Designing a minibinder for ribosomal protein L30

An exposed phenylalanine marks this site on 50S ribosomal protein L30 from Candidatus Tremblaya phenacola. It sits on a face of strands, alongside a tryptophan, several aliphatic side chains and some lysines. The binder is a helical protein of 90 residues. All structures and outcomes here are computed predictions, and none comes from an experiment.

Target sequence: MTTYKKILVQLVRSLISVSSKHRAYIRTLGLRKLWSFRIASNNKHTVDLIKKVPYLVKVLNIKHPEGNETK

Starting binder: DEEGLSEEERRRRRRLKQEYNKLVPDALEKMNQYPAFEEYMEEIVEALIEIDVDRLNEILRKMKDKEAVRAILKEIRELERIARKIEEAQ

Modelled complex:
Amino acid sequence: MTTYKKILVQLVRSLISVSSKHRAYIRTLGLRKLWSFRIASNNKHTVDLIKKVPYLVKVLNIKHPEGNETK
Amino acid sequence: DEEGLSEEERRRRRRLKQEYNKLVPDALEKMNQYPAFEEYMEEIVEALIEIDVDRLNEILRKMKDKEAVRAILKEIRELERIARKIEEAQ
């Protein structure tokens, strides 16, 4: 099965009217300013955080080859 | 560093960085549509994060699929334009 090892997570909405709980999730993702983005591992922990604040972030899977060899 | 810059210059640099950041996912999303980028994607992402235009161009020059490179050239040129302005603000 092809999997994406990395994901891009970007803050796409202002945090001004957002609850402190949801702001804390955004801070845990490492996002501070509007339009900031981070590259994160595609794991359950990160995905669960994104699921708590789906309206605040843009998520993009980063394609790269999964071969039997790596350099 | 931002020390020694006027408040106006620091605000301009932040606006340029936001403009750059808004375009990065769009460029990556288009690259995802072309298999030619898959083997270079990690290097491309690193170059974009560091705003390293020279490294990005070096990677694109190595690619054999020129149609794929041409397909994202507008996005690349815009990112380069903004990156140069960010460097000038230093």
């Amino acid at each position: 099965m092809t999997t994406y090892k990395k994901i891009l997570v970007q803050l796409v909405r202002s945090l001004i009217s957002v609850s402190s709980k949801h702001r804390a999730y955004i801070r845990t993702l490492g996002l501070r300013k509007l339009w900031s983005f981070r590259i994160a591992s595609n794991n359950k922990h990160t995905v669960d955080l994104i699921k708590k604040v789906p309206y605040l972030v843009k998520v993009l899977n980063i394609k790269h080859p999964e071969g039997n060899e790596t350099k | 560093d931002e020390e020694g810059l006027s408040e106006e210059e620091r605000r301009r640099r932040r606006r340029l960085k936001q403009e750059y950041n808004k375009l990065v996912p769009d460029a990556l999303e288009k690259m995802n549509q072309y298999p030619a980028f898959e083997e270079y994607m990690e290097e491309i992402v690193e170059a974009l994060i560091e705003i390293d235009v020279d490294r990005l161009n070096e990677i694109l020059r190595k690619m054999k699929d020129k149609e794929a490179v041409r397909a994202i050239l507008k996005e690349i040129r815009e990112l380069e334009r903004i990156a140069r302005k960010i460097e000038e603000a230093q």

At the outset, the binder's first helix lies across target Trp35, Phe37, Leu8 and Leu60, with binder Glu29 forming a salt bridge to target Lys58. The second helix meets target Phe37, Ile39 and Ile62. Each round makes substitutions in the current lead, initially this starting binder, and is judged against it.

Round 1. What happens when Lys22 to His, Asp26 to Trp and Asn32 to Trp are made in the first helix?

Result: Predicted binding is much weaker. In the lead, Lys22 rests against target Trp35, Asp26 grazes target Lys58, and Asn32 hydrogen bonds to the backbone of target Asn61 and Lys63. The variant cannot be placed reliably, so crowding by the bulky tryptophans is only a possible explanation.

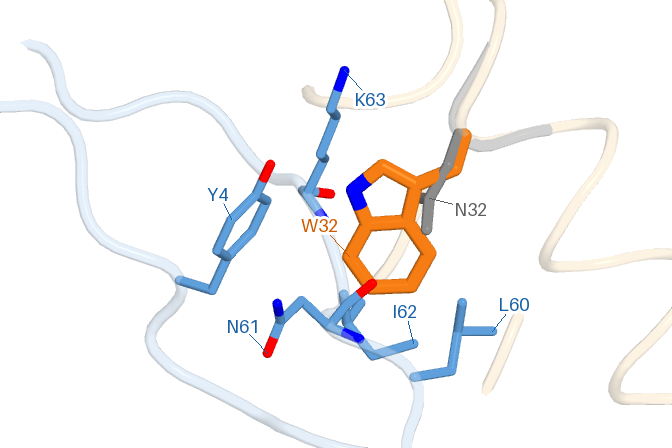
Asn32 to Trp, overlaid on the earlier pose near target Leu60, Asn61 and Lys63, with the old side chain gray, the new one orange and target residues blue. Here and below, any dashes link polar atoms that lie close in one sampled model; only those that persist from model to model count as bonds in the text.

Round 2. How does the binder respond to Pro25 to Val in the first helix, with Glu38 to Asn and Val45 to Ile in the second?

Result: The combination is predicted to be beneficial and becomes the current lead. Val25 keeps proline's contacts with target Leu8, Gln10 and Lys58 and adds Phe37. The longer Ile45 reaches target Ile62 as well as Ile39, and Asn38 settles against target Lys63. Some hydrogen bonds shift or disappear, but fuller hydrophobic packing plausibly outweighs this, with the credit shared.

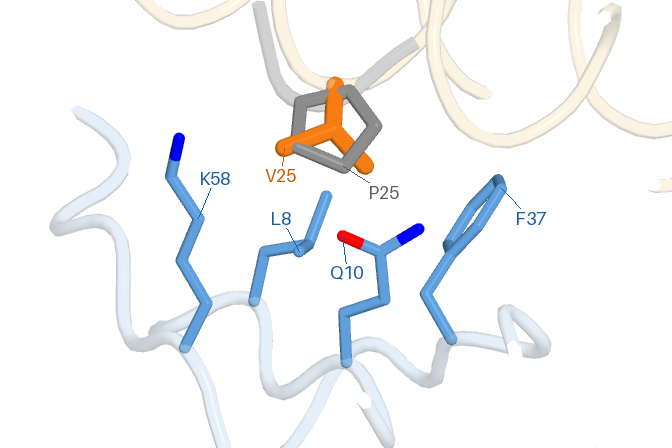
Pro25 to Val beside target Leu8, Gln10, Phe37 and Lys58.

Round 3. What do Glu39 to Lys and Met41 to Lys do in the second helix?

Result: They give a poorer predicted binder. Lys39 has less contact with target Pro65 than glutamate had. Lys41 still meets target Ile62, but brings a charge to a greasy neighbor. Added positive charge may also suit this lysine-rich target poorly.

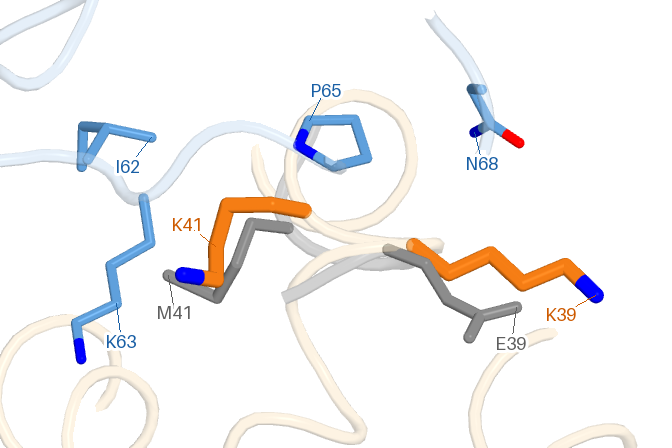
Met41 to Lys and Glu39 to Lys near target Ile62, Lys63 and Pro65.

Round 4. What follows from Gln18 to Arg and Lys22 to Arg in the first helix?

Result: The pair is predicted to be deleterious. Both original side chains lie against target Trp35. Arg18 stays there, while Arg22 leaves the ring and only brushes target Gln10. Arginine often stacks well on tryptophan, but brings no evident advantage here.

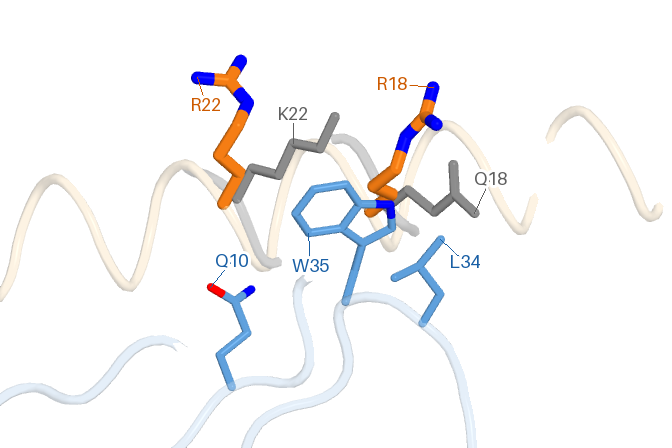
Gln18 to Arg and Lys22 to Arg near target Gln10, Leu34 and Trp35.

Round 5. What if Gln18 to Arg and Lys22 to Arg are joined by Leu28 to Ile?

Result: Predicted binding is weaker than the lead's. Residue 28 stays at the margin, trading a faint contact with target Leu60 for one with Ile62. Both arginines now touch target Trp35, so losing that ring cannot explain both rounds.

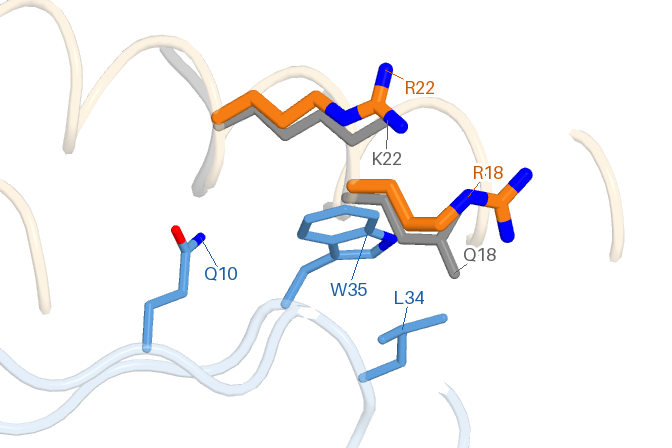
Gln18 to Arg and Lys22 to Arg with target Gln10, Leu34 and Trp35.

Round 6. How do the neighboring substitutions Val24 to Ile and Val25 to Thr fare?

Result: This is a much poorer predicted binder. Ile24 keeps valine's contact with target Phe37. Thr25 gains a hydrogen bond to target Gln10 and touches Leu60, but loses Phe37 and Lys58. A hydroxyl may be unwelcome in this largely nonpolar patch, though the extra bulk at 24 could also contribute.

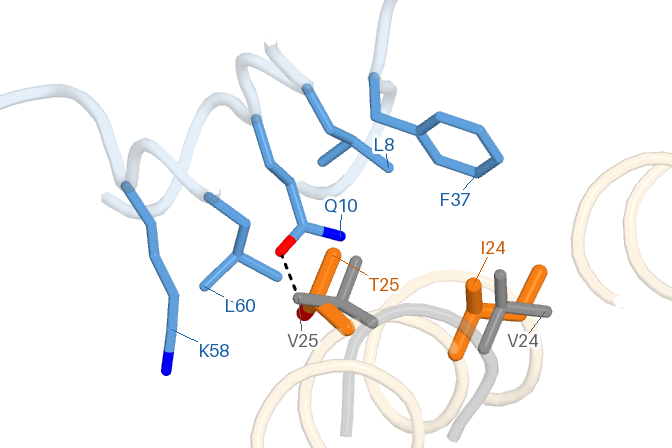
Val25 to Thr and Val24 to Ile near target Leu8, Gln10, Phe37 and Leu60.

Round 7. What is the effect of Glu29 to Asp and Asn32 to Thr, late in the first helix?

Result: The pair is predicted to be neutral, and the lead stays. The shorter Asp29 preserves both the salt bridge to target Lys58 and the contact with Leu60. Thr32 gives up the hydrogen bond to the backbone of target Asn61, which suggests that bond is dispensable.

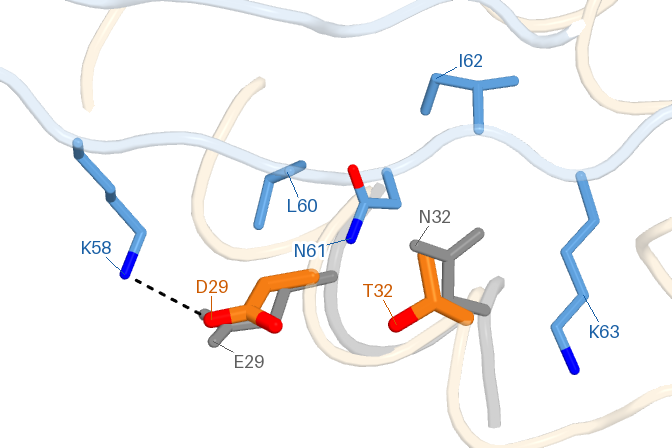
Glu29 to Asp and Asn32 to Thr near target Lys58, Leu60 and Asn61.

Round 8. What about Glu29 to His and Asn32 to Glu at the same positions?

Result: Predicted binding is far weaker. His29 touches target Lys58 and Leu60 but forms no salt bridge. Glu32 exchanges the backbone hydrogen bond for contact with target Leu60, and binder Asn21 loses its bond to the backbone of target Trp35. Given round 7, the missing salt bridge is a likely cause, though an acid beside leucine may also cost something.

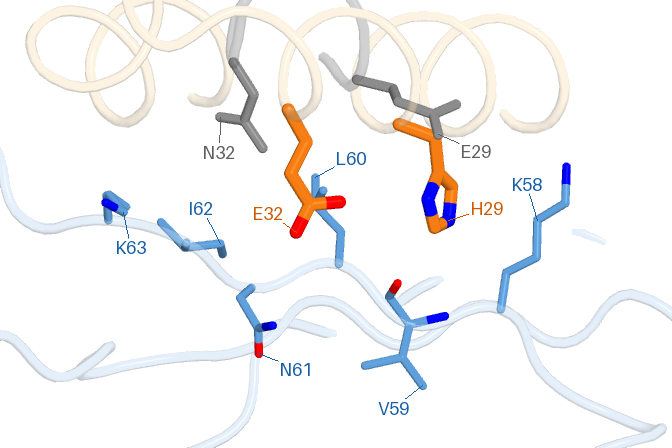
Glu29 to His and Asn32 to Glu near target Lys58, Leu60 and Asn61.

Round 9. What comes of Lys22 to Arg with Leu28 to Arg?

Result: These substitutions are predicted to be strongly deleterious. The variant has no dependable placement, so its contacts are unknown. In the lead, Lys22 meets target Trp35 and Leu28 skims target Leu8 and Leu60, a nonpolar setting that would probably accommodate a long, charged side chain badly.

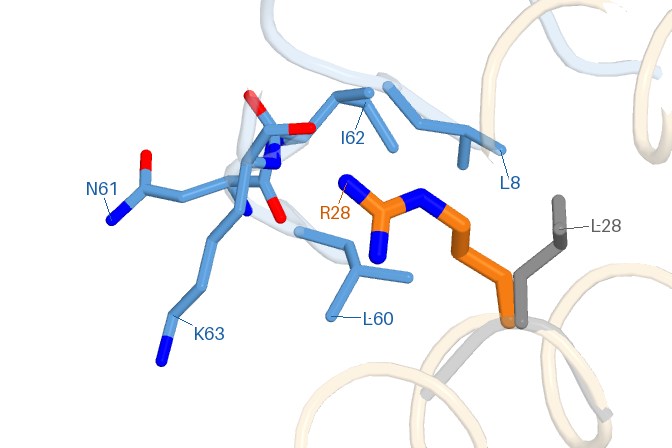
Leu28 to Arg, overlaid on the earlier pose near target Leu8, Leu60 and Ile62.

Round 10. How do Asn21 to Tyr in the first helix and Glu39 to Met in the second perform?

Result: The variant is a far poorer predicted binder. Asn21 fits against target Trp35 and Phe37 and hydrogen bonds to the Trp35 backbone. Tyr21 keeps Phe37 and makes a backbone hydrogen bond with target Gln10, but loses Trp35. Binder Gln18 also leaves Trp35, and Ile45 leaves target Ile39. Met39 simply retains target Pro65, so the large ring is the likelier disruption.

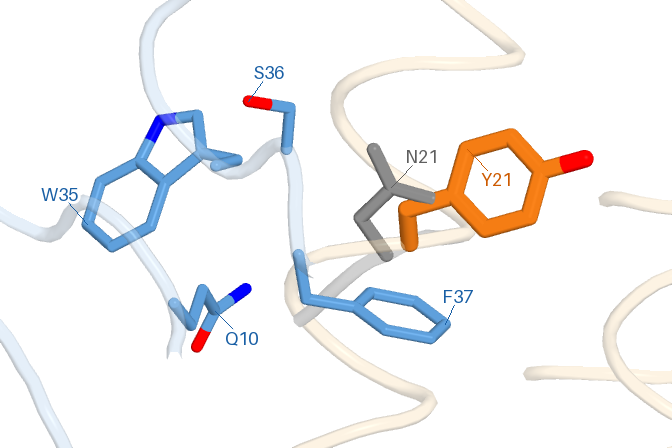
Asn21 to Tyr near target Gln10, Trp35 and Phe37.

Round 11. What happens with Val24 to Ser in the first helix and Ile49 to Arg in the second?

Result: Predicted binding is stronger, and this variant becomes the current lead. Both positions keep contact with target Phe37, and Arg49 extends to target Arg38. Binder Ile45 gains target Leu8 and Phe37, while binder Glu42 meets target Ile39. The smaller serine may let the second helix sit closer, and arginine offers a long stem for packing, but their effects are not separated.

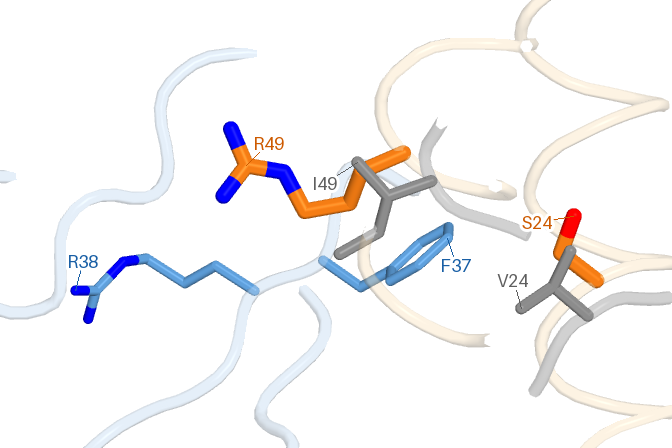
Ile49 to Arg and Val24 to Ser beside target Phe37 and Arg38.

Round 12. What do Asn38 to Ala in the second helix and Glu87 to Arg in the fourth do?

Result: Predicted binding is essentially unchanged, so neither is kept. Ala38 lies against target His64 and Pro65 in place of Lys63, and residue 87 stays off the interface. This target loop seems to accept different small neighbors.

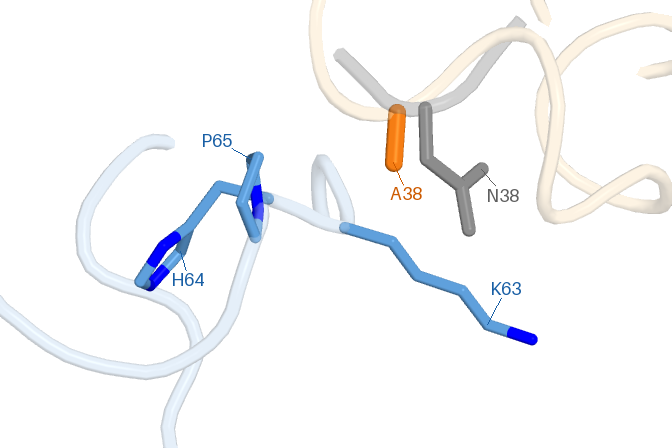
Asn38 to Ala near target Lys63, His64 and Pro65.

Round 13. What follows from Asp1 to Ser at the amino terminus and Lys74 to Pro in the fourth helix?

Result: This is a better predicted binder, and it takes over as the current lead. Neither position has a lasting contact with the target, before or after. Binder Asn38 gains a hydrogen bond to the backbone of target His64, but the contacts do not explain how such distant substitutions help.

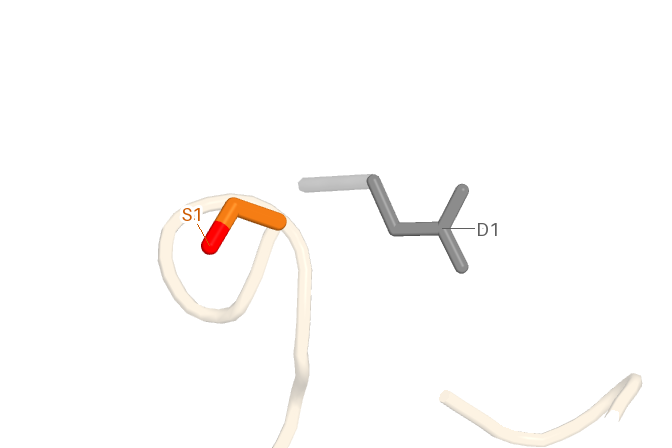
Asp1 to Ser, with the old binder overlaid on the new pose and no target residue close enough to draw.

Round 14. How do Val53 to Leu in the third helix and Glu87 to Arg in the fourth fare?

Result: They are predicted to be neutral and are set aside. Both positions remain clear of the target. Binder Asn38 loses its bond to target His64, and binder Leu48 its contact with target Phe37, without evident cost.

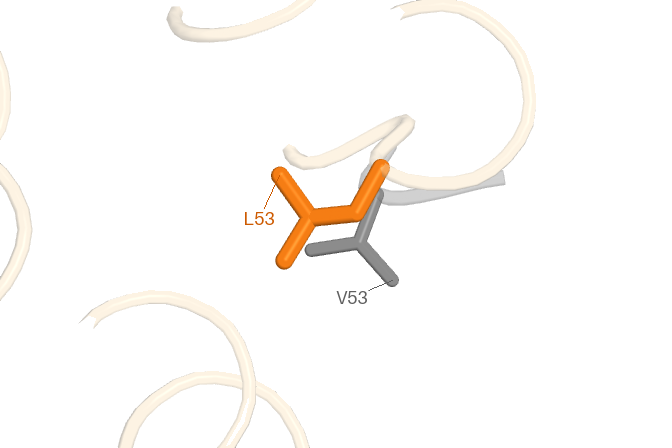
Val53 to Leu, with no target residue close enough to draw.

Round 15. What is the effect of Val25 to Tyr with Leu28 to Arg?

Result: Predicted binding is much weaker. In the lead, Val25 nestles among target Leu8, Gln10, Phe37, Lys58 and Leu60, with Leu28 at the edge of that patch. No trustworthy arrangement emerges for the variant. Tyrosine may be too large, but Arg28, also present in round 9, could be enough alone.

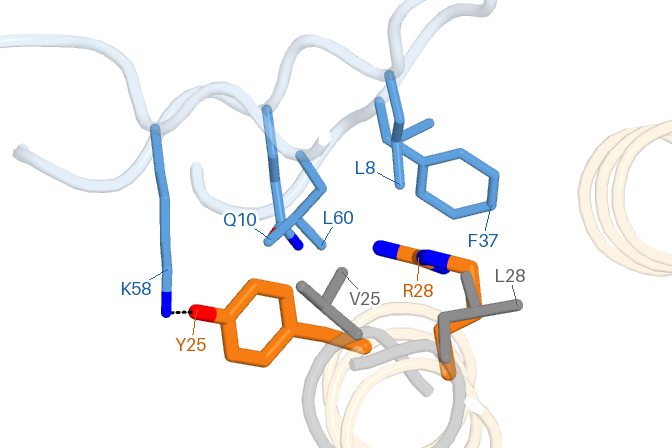
Val25 to Tyr and Leu28 to Arg near target Leu8, Phe37 and Leu60.

Round 16. What if Asn38 to Ala comes with Glu88 to Ala and Ala89 to Leu near the carboxyl terminus?

Result: The set is predicted to be neutral, leaving the lead in place. Ala38 loses the hydrogen bond to target His64 and only skims that loop, while residues 88 and 89 stay off the interface. Binder Glu42 loses a salt bridge to target Lys6 and Val25 loses target Leu60, perhaps offset by binder Met41 meeting target Ile62.

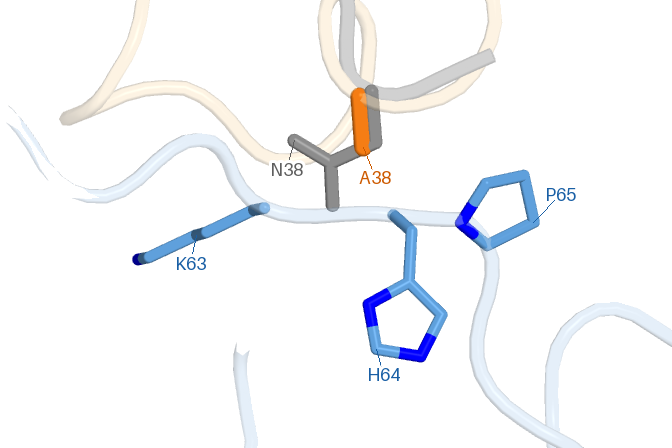
Asn38 to Ala beside target Lys63, His64 and Pro65.

Round 17. What comes of Glu39 to Thr, Glu46 to Gly and Leu48 to Phe, all in the second helix?

Result: Together they make a poorer predicted binder. Phe48 has less contact with target Phe37 than leucine had. Gly46 loses a faint contact with target Ile39 and may loosen the helix, while residue 39 remains marginal to target Pro65. A new salt bridge from binder Asp26 to target Lys58 does not compensate.

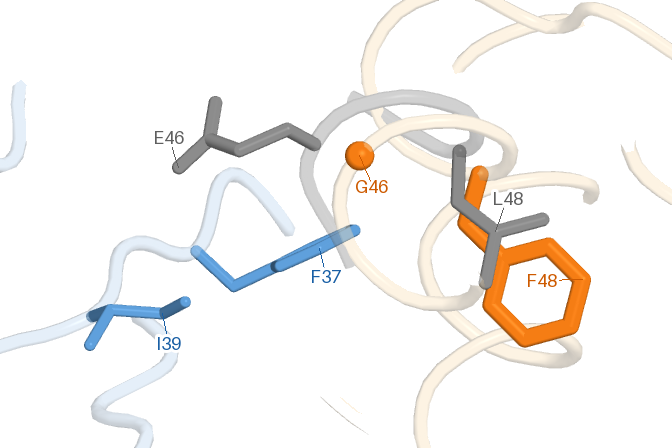
Leu48 to Phe and Glu46 to Gly near target Phe37 and Ile39.

Round 18. How does the binder respond to Lys22 to Arg with Val25 to Ala?

Result: The pair is predicted to be highly deleterious. Arg22 maintains contact with target Trp35, but Ala25 retains only a trace of contact with target Gln10 from valine's whole patch. Binder Asn38 also loses its bond to target His64. Alanine probably leaves a gap, although Arg22 may share the blame.

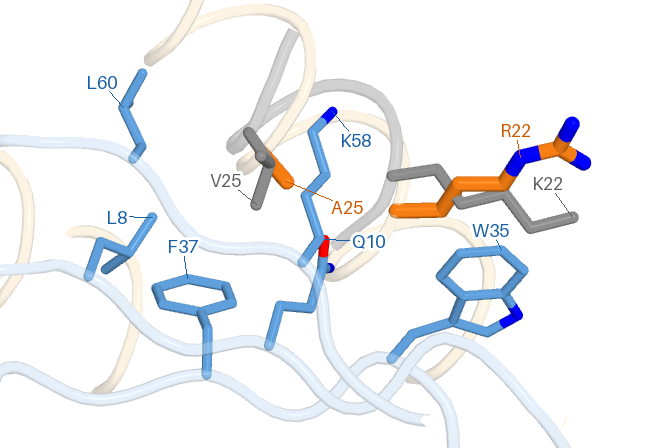
Val25 to Ala and Lys22 to Arg near target Leu8, Gln10, Trp35 and Phe37.

Round 19. What happens when Gln18 to Arg is paired with Leu48 to Phe?

Result: Predicted binding is weaker. Residue 18 still meets target Trp35 and residue 48 still meets target Phe37, so the contacts offer no clear explanation.

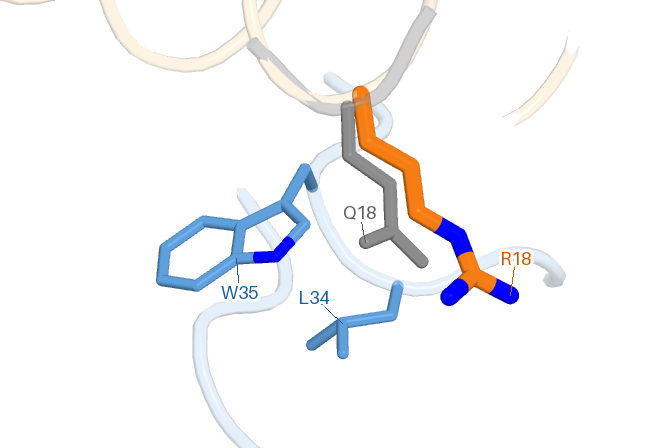
Gln18 to Arg near target Leu34 and Trp35.

The best design overall is the lead from round 13, a far better predicted binder than the start, with a confidently modelled interface. It carries Pro25 to Val, Glu38 to Asn, Val45 to Ile, Val24 to Ser, Ile49 to Arg, Asp1 to Ser and Lys74 to Pro.

Final binder: SEEGLSEEERRRRRRLKQEYNKLSVDALEKMNQYPAFNEYMEEIIEALREIDVDRLNEILRKMKDKEAVRAILPEIRELERIARKIEEAQ

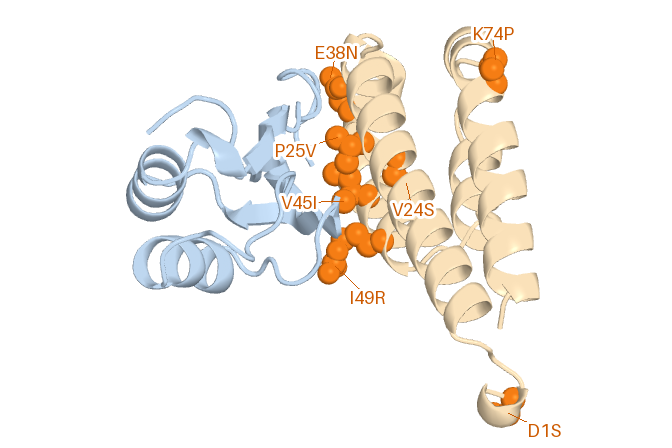
The whole final complex, with the target pale blue, the binder pale orange and side chains that differ from the start as orange spheres.

The predictions favor close packing around target Phe37 and Leu8, though every inference rests on combined substitutions. Binder position 25 appears to need a medium, nonpolar side chain such as valine, with isoleucine at 45 spanning target Leu8, Phe37, Ile39 and Ile62. Small Ser24, Leu48 and Arg49 complete the surroundings of Phe37, with Arg49 hydrogen bonding to its backbone in the final model.

Around this core, the predictions favor an acid at binder position 29 for target Lys58, and compact Asn21 with Gln18 and Lys22 against target Trp35. Binder positions 32 and 38 are more forgiving, accepting threonine and alanine respectively. They disfavor the variants with large rings at 21, 25, 32 or 48, alanine or threonine at 25, arginine at 18, 22 or 28, or lysines at 39 and 41.